Q: The target is the Fe-S cluster assembly iron-binding protein IscA from Laceyella: MHIEISAGALSRLLEAKPTEEAALRVAAITEGCGCGADVVFEMNWDYVKPDDLVVAVSPALRMVLDRESAQFFGADLAVDWHDRNQAYVLKNKEQIFSNRLLLY

The starting minibinder is: GLSPEEEARRARNKRLRARIRALIRELRRLLFSKLSEEEKRREAARIAREALRLLLKLDPKDGNEEWRRRAVAHILRYYKGEARREYLRARRQ

In silico complex, binder last:
Amino acid sequence: MHIEISAGALSRLLEAKPTEEAALRVAAITEGCGCGADVVFEMNWDYVKPDDLVVAVSPALRMVLDRESAQFFGADLAVDWHDRNQAYVLKNKEQIFSNRLLLY
Amino acid sequence: GLSPEEEARRARNKRLRARIRALIRELRRLLFSKLSEEEKRREAARIAREALRLLLKLDPKDGNEEWRRRAVAHILRYYKGEARREYLRARRQ
């Protein structure tokens, strides 16, 4: 998986980072069934877990995804900052997954 | 289309899942909080107990089993107490 983070998003993430050991967890959570299924996107600080996909997106920031989330996003993922929304953008080359993603 | 009863069930489950997600986010925030280890254990127990209680209310008819399994696994990463045994017991019935 290839991951890009804009300079604006990266600086804000590093400012919010709680400890050196914290990794940025990005998740795609499928909910519901059949025609009513939704995908919820989340971004959280967490510890690295044994089965995580771990990507060093800068010298000071690691991103982690569980197997299901990594499969959902596929080959590429990008994180940007949306000034008007005061929130993160999660996208790939083909679509925007969220332009109001909050860090909890 | 879906019947009114089916729509209501899906809406109720969607609200429950949103509440459960919020509680799991609170558990994650405790990891990096400045609270003492004892305070973290008490808060984690309180939050986990509520999240597990809500998980028992999810109606299985809308295909929530995999979601529920993953949510329990997330909760149990941060909390392993009496509520876990109570939840597992209640789920078998």
């Amino acid at each position: 998986m290839h991951i890009e983070i804009s300079a604006g998003a990266l600086s804000r993430l590093l400012e919010a980072k709680p400890t050196e050991e914290a990794a940025l967890r990005v998740a795609a959570i499928t909910e519901g069934c059949g025609c009513g299924a939704d995908v919820v996107f989340e971004m959280n600080w967490d510890y690295v877990k044994p089965d995580d996909l771990v990507v060093a997106v800068s010298p000071a920031l690691r991103m982690v995804l569980d197997r299901e989330s990594a499969q959902f996003f596929g080959a590429d993922l990008a994180v940007d900052w949306h000034d008007r929304n005061q929130a993160y953008v999660l996208k790939n080359k083909e679509q925007i997954f969220s332009n109001r993603l909050l860090l909890y | 289309g879906l019947s009114p009863e089916e729509e209501a069930r899906r809406a109720r489950n969607k609200r429950l899942r949103a509440r459960i997600r919020a509680l799991i986010r609170e558990l994650r925030r405790l990891l990096f909080s400045k609270l003492s280890e004892e305070e973290k254990r008490r808060e984690a127990a309180r939050i986990a107990r509520e999240a597990l209680r809500l998980l028992l209310k999810l109606d299985p008819k809308d295909g929530n089993e995999e979601w529920r399994r993953r949510a329990v696994a997330h909760i149990l990463r941060y909390y392993k107490g009496e509520a876990r045994r109570e939840y597992l017991r209640a789920r078998r019935q």

Where do they meet?

A: Mostly on target strands and loops, where acidic E31, E42 and D46 mix with nonpolar P18, I29 and V40 and aromatic W45 and Y47. All structures and binding effects here are predicted, not measured.

Q: Binder R70, on helix 3, hydrogen-bonds to the backbone of target T30. If I introduce R70F, does binding go down?

A: Yes, predicted binding drops, and no reliable pose emerges. Phenylalanine cannot donate that bond, which may matter. The start remains the working design.

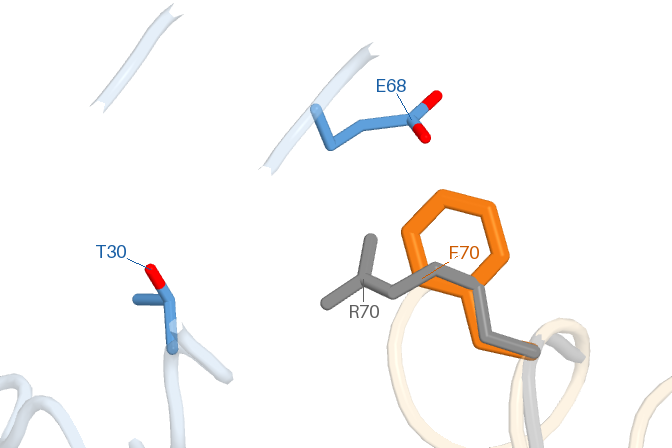
R70F beside target T30 and E68, with the old side chain gray, the new one orange and target residues blue. Here and below, any dashes link polar atoms that lie close in one sampled model; the text follows the consensus of the predictions, so the two can differ.

Q: Binder F32, on helix 1, rests against target P18, T19, A22, W45, D46 and Y47. Does F32H, together with R70E at the T30 contact, favor binding or disfavor it?

A: It strongly disfavors it in the prediction, leaving the pose uncertain. Histidine may be too polar for that patch, but either substitution could be responsible.

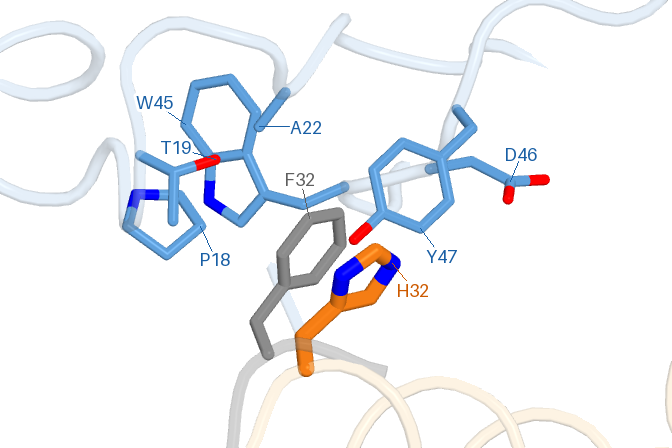
F32H overlaid on the earlier pose, near target P18, W45 and Y47.

Q: Binder R21 forms salt bridges with target E31 and E42 and touches V40. Does R21L retain less affinity than the working design?

A: Yes, far less is predicted, with no dependable placement. Leucine presumably leaves both acids without their positive partner.

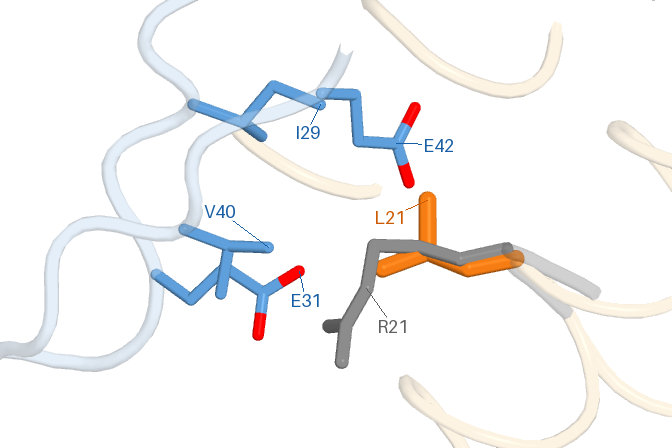
R21L overlaid on the earlier pose, near target I29, E31, V40 and E42.

Q: Binder K14 pairs with target D38, while binder W67 lies against target E31 and hydrogen-bonds to it. Is K14R with W67F bad news for binding?

A: Yes, the prediction is worse and the geometry unresolved. K14R keeps its charge, so losing tryptophan's ring NH is a plausible cause, though neither change is isolated.

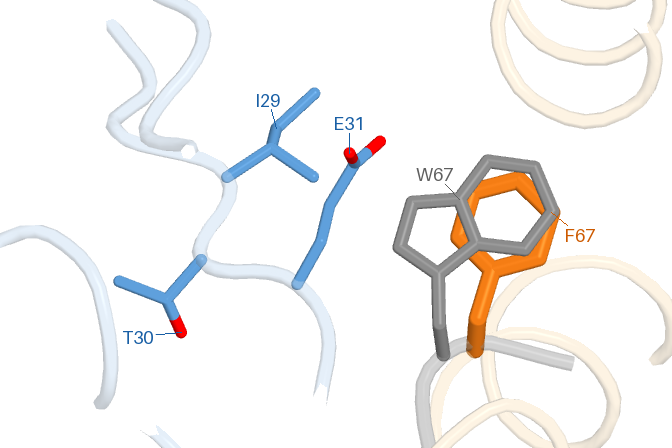
W67F beside target I29, T30 and E31.

Q: Binder H74, on helix 3, has no consistent target contact. If I introduce H74R, does binding go down?

A: No, predicted binding goes up, and H74R joins the working design. Arginine reaches target I29, so its length may help. Binder R25 and L31 gain packing against target E42 and D46 respectively, while the bridge to target D38 disappears.

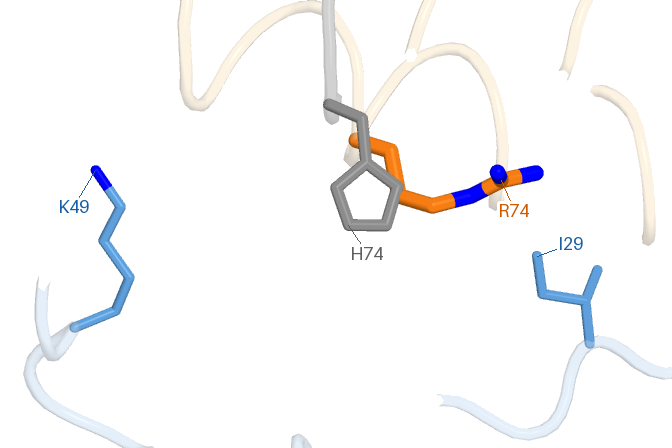
H74R beside target I29 and K49.

Q: Binder L31, on helix 1, leans on target D46 and Y47. Does L31Q favor binding or disfavor it?

A: It greatly favors predicted binding and is kept. Glutamine still meets Y47 and adds hydrogen bonds to target D46 and K49, suggesting that an amide suits this charged spot. Binder R28 and Y78 gain packing against those two residues respectively, although binder R74 leaves target I29.

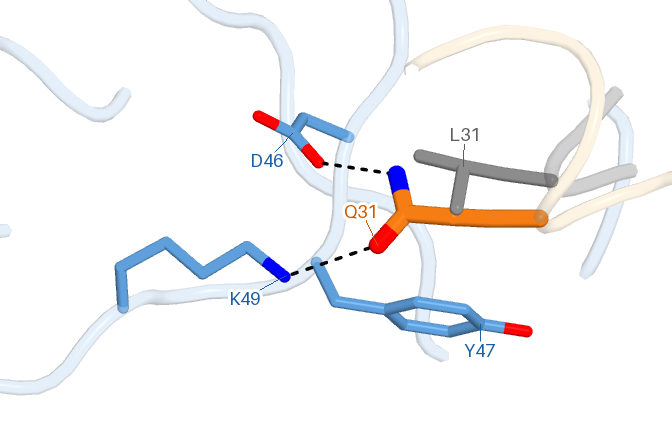
L31Q beside target D46, Y47 and K49.

Q: Binder R28 bridges to target E42 and D46 and hydrogen-bonds to N44, close to the target's positive R25. Does R28D retain less affinity?

A: Yes, much less is expected, and its contacts cannot be assigned. Aspartate is short and probably repelled by the two acids.

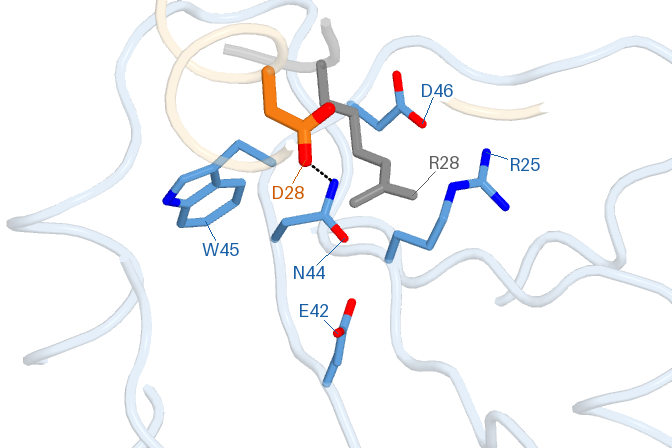
R28D beside target R25, E42, N44 and D46.

Q: Binder F32 covers the target patch around P18, W45 and Y47. Is F32A bad news?

A: Yes, very bad for predicted binding, with no settled pose. A methyl group probably cannot replace the ring's broad packing surface.

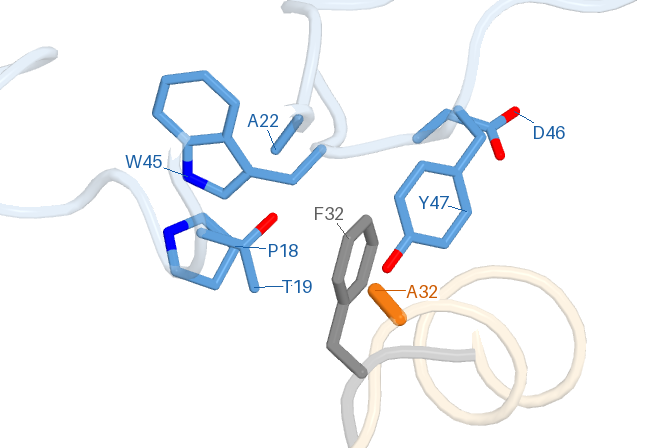
F32A overlaid on the earlier pose, near target P18, W45 and Y47.

Q: Binder L52, on helix 2, has no regular target contact, while binder R77 touches target K49 and pairs with D52, near target R25. If I introduce L52Y and R77K, does binding go down?

A: No, computed binding rises, and both are carried forward. Y52 makes no lasting contact, K77 keeps only its proximity to target R25, and binder R28 loses its bridge to target E42. These contacts do not explain the gain, and neither substitution can be credited alone.

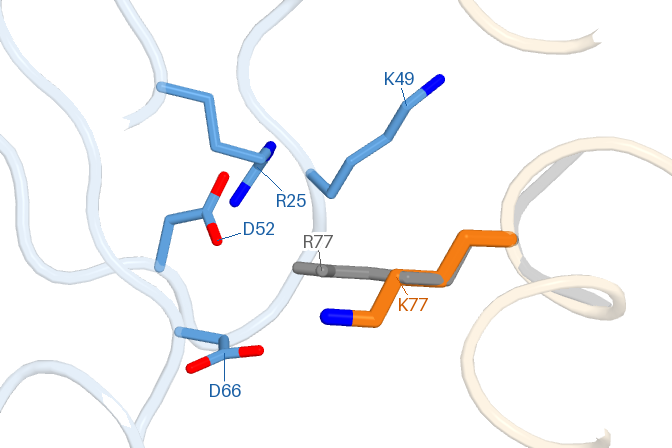
R77K beside target R25, K49, D52 and D66.

Q: Binder R21 pairs with target E31 and E42 and lies across I29 and V40, while binder R29 grazes target Y104. Does R21I with R29W favor binding or disfavor it?

A: It heavily disfavors modelled binding, and no trustworthy pose results. Losing the charge at 21 could suffice, as R21L suggests, but tryptophan's share is unknown.

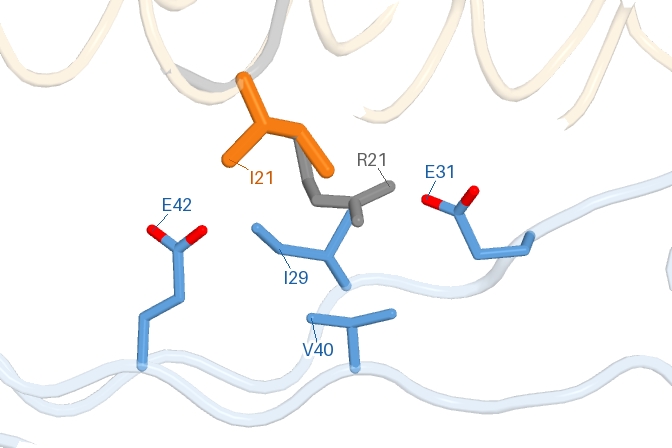
R21I overlaid on the earlier pose, near target I29, E31, V40 and E42.

Q: At that same contact with the two acids, does the R21K mutant retain less affinity?

A: Yes, it is predicted to retain less. Lysine keeps target I29 and E31 but loses V40 and E42, and binder R25 loses its packing against E42. Charge alone seems insufficient: arginine's broad tip can span both acids.

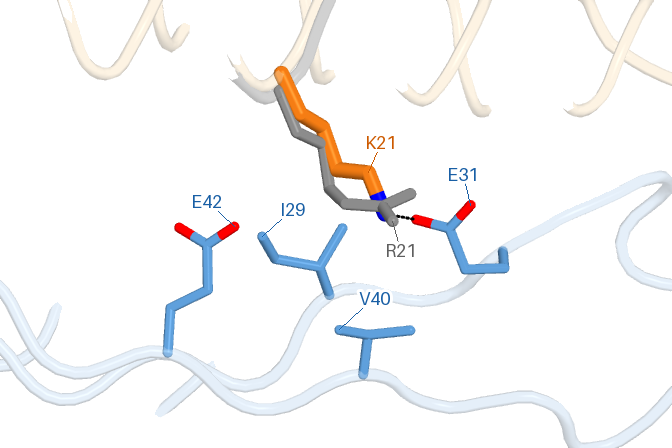
R21K beside target I29, E31, V40 and E42.

Q: Binder Q31 hydrogen-bonds to target D46 and K49 and contacts Y47. Is Q31S bad news?

A: Yes, predicted binding falls sharply. Serine only brushes Y47 and is probably too short for those bonds. Binder R21 also loses target I29, and a new backbone hydrogen bond between binder D62 and target C33 does not compensate.

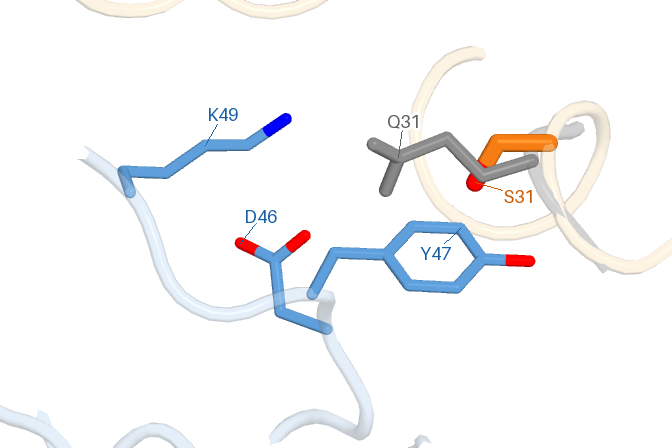
Q31S beside target D46, Y47 and K49.

Q: In the working design, binder R70 only skims target T30 and E68. If I introduce R70L, does binding go down?

A: No, it holds steady in the prediction, and R70 stays. Leucine settles against E68 without evident benefit. Unlike R70F, this substitution comes when the T30 hydrogen bond is already absent, so there may be less to lose.

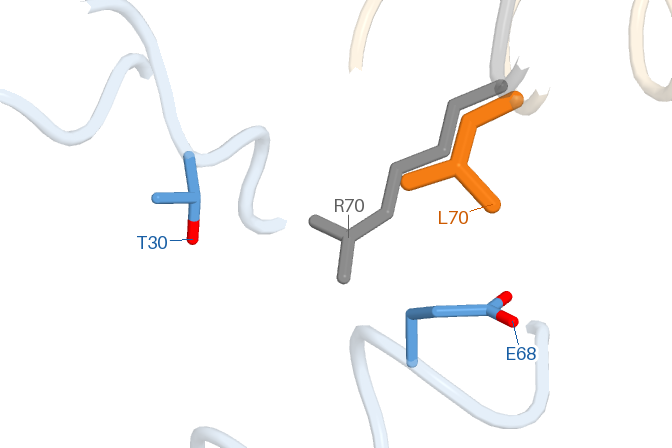
R70L beside target T30 and E68.

Q: Binder R28 now pairs with target D46, hydrogen-bonds to N44 and touches W45. Does R28H favor binding or disfavor it?

A: It strongly disfavors predicted binding, leaving no clear pose. Histidine, shorter and mostly neutral, probably cannot sustain that network.

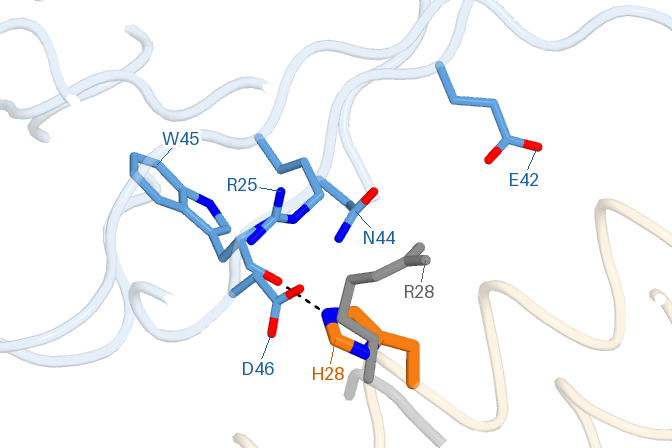
R28H beside target N44, W45 and D46.

Q: Binder R25 pairs with target E42 and rests on Y104, while binder K77 sits near the target's own R25. Does R25E with K77R retain less affinity?

A: Yes, computed affinity is lower. E25 hardly reaches target N44 and Y104, and binder R21 loses target I29, V40 and E42. The restored R77 gains contacts with target R25 and K49 and a bridge to D66. Repulsion between E25 and target E42 may outweigh those gains, though the substitutions are not separated.

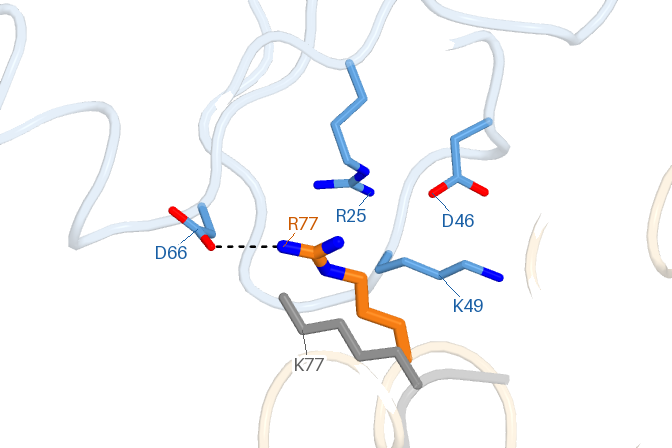
K77R beside target R25, D46, K49 and D66.

Q: Binder R21 engages target E31 and E42, and binder R28 engages target N44 and D46. Is R21P with R28H bad news?

A: Yes, the prediction is far worse, with no credible placement. R28H is already damaging alone, while proline removes another charge and may distort helix 1.

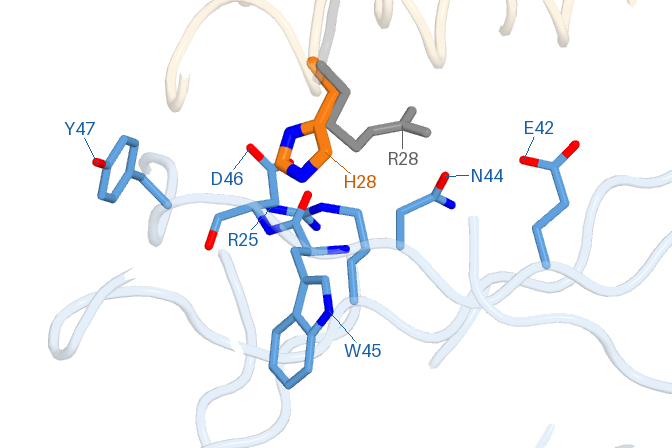
R28H overlaid on the earlier pose, near target E42, N44, W45 and D46.

Q: Binder R70 still lies at the fringe of target T30 and E68. If I introduce R70Q, does binding go down?

A: No, predicted binding is about the same, so the working design is unchanged. Glutamine merely grazes E68, suggesting that this position now contributes little.

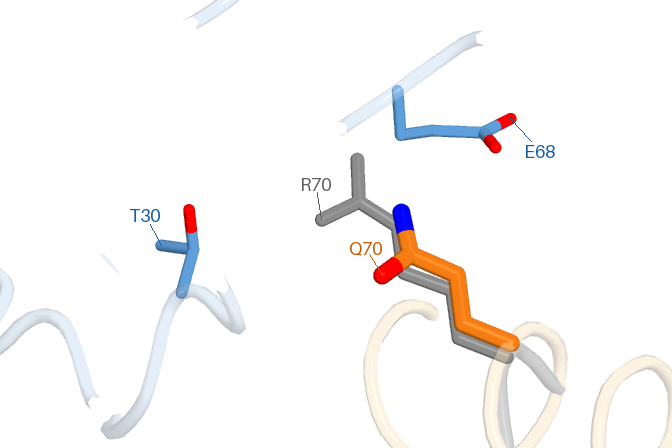
R70Q beside target T30 and E68.

Q: Which design ranks best overall?

A: The mutant carrying L31Q, L52Y, H74R and R77K, predicted to bind far better than the start and with a confidently modelled interface: GLSPEEEARRARNKRLRARIRALIRELRRLQFSKLSEEEKRREAARIAREAYRLLLKLDPKDGNEEWRRRAVARILKYYKGEARREYLRARRQ

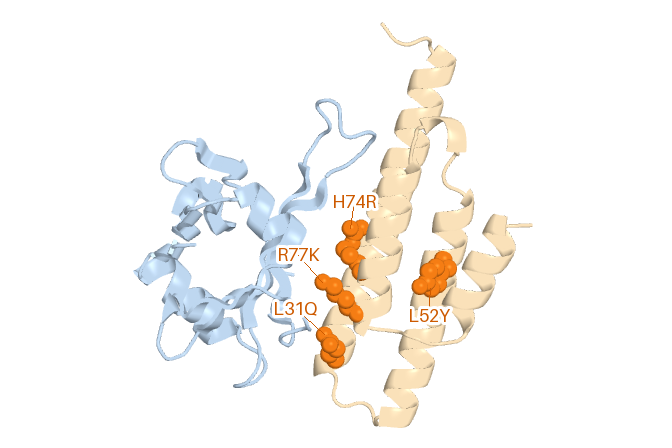
The final complex, with the target pale blue, the binder pale orange and side chains that differ from the start as orange spheres.

Q: What does this target want from a binder?

A: The predictions favor a row of arginines on helix 1 facing the target's acids: R17 to E31, R21 to E31 and E42, R25 to E42, and R28 to D46. Further along, they favor a long amide at binder position 31 for target D46 and K49, and phenylalanine at 32 for the patch around target P18, W45 and Y47. On helix 3, W67 and Y78 offer hydrogen-bonding rings to target E31 and D46, while position 70 tolerates leucine or glutamine in the best design.

They argue against shortening or neutralizing binder R21 and R28, even with lysine at 21, against placing acids opposite the target's acids, and against shrinking binder Q31 or F32.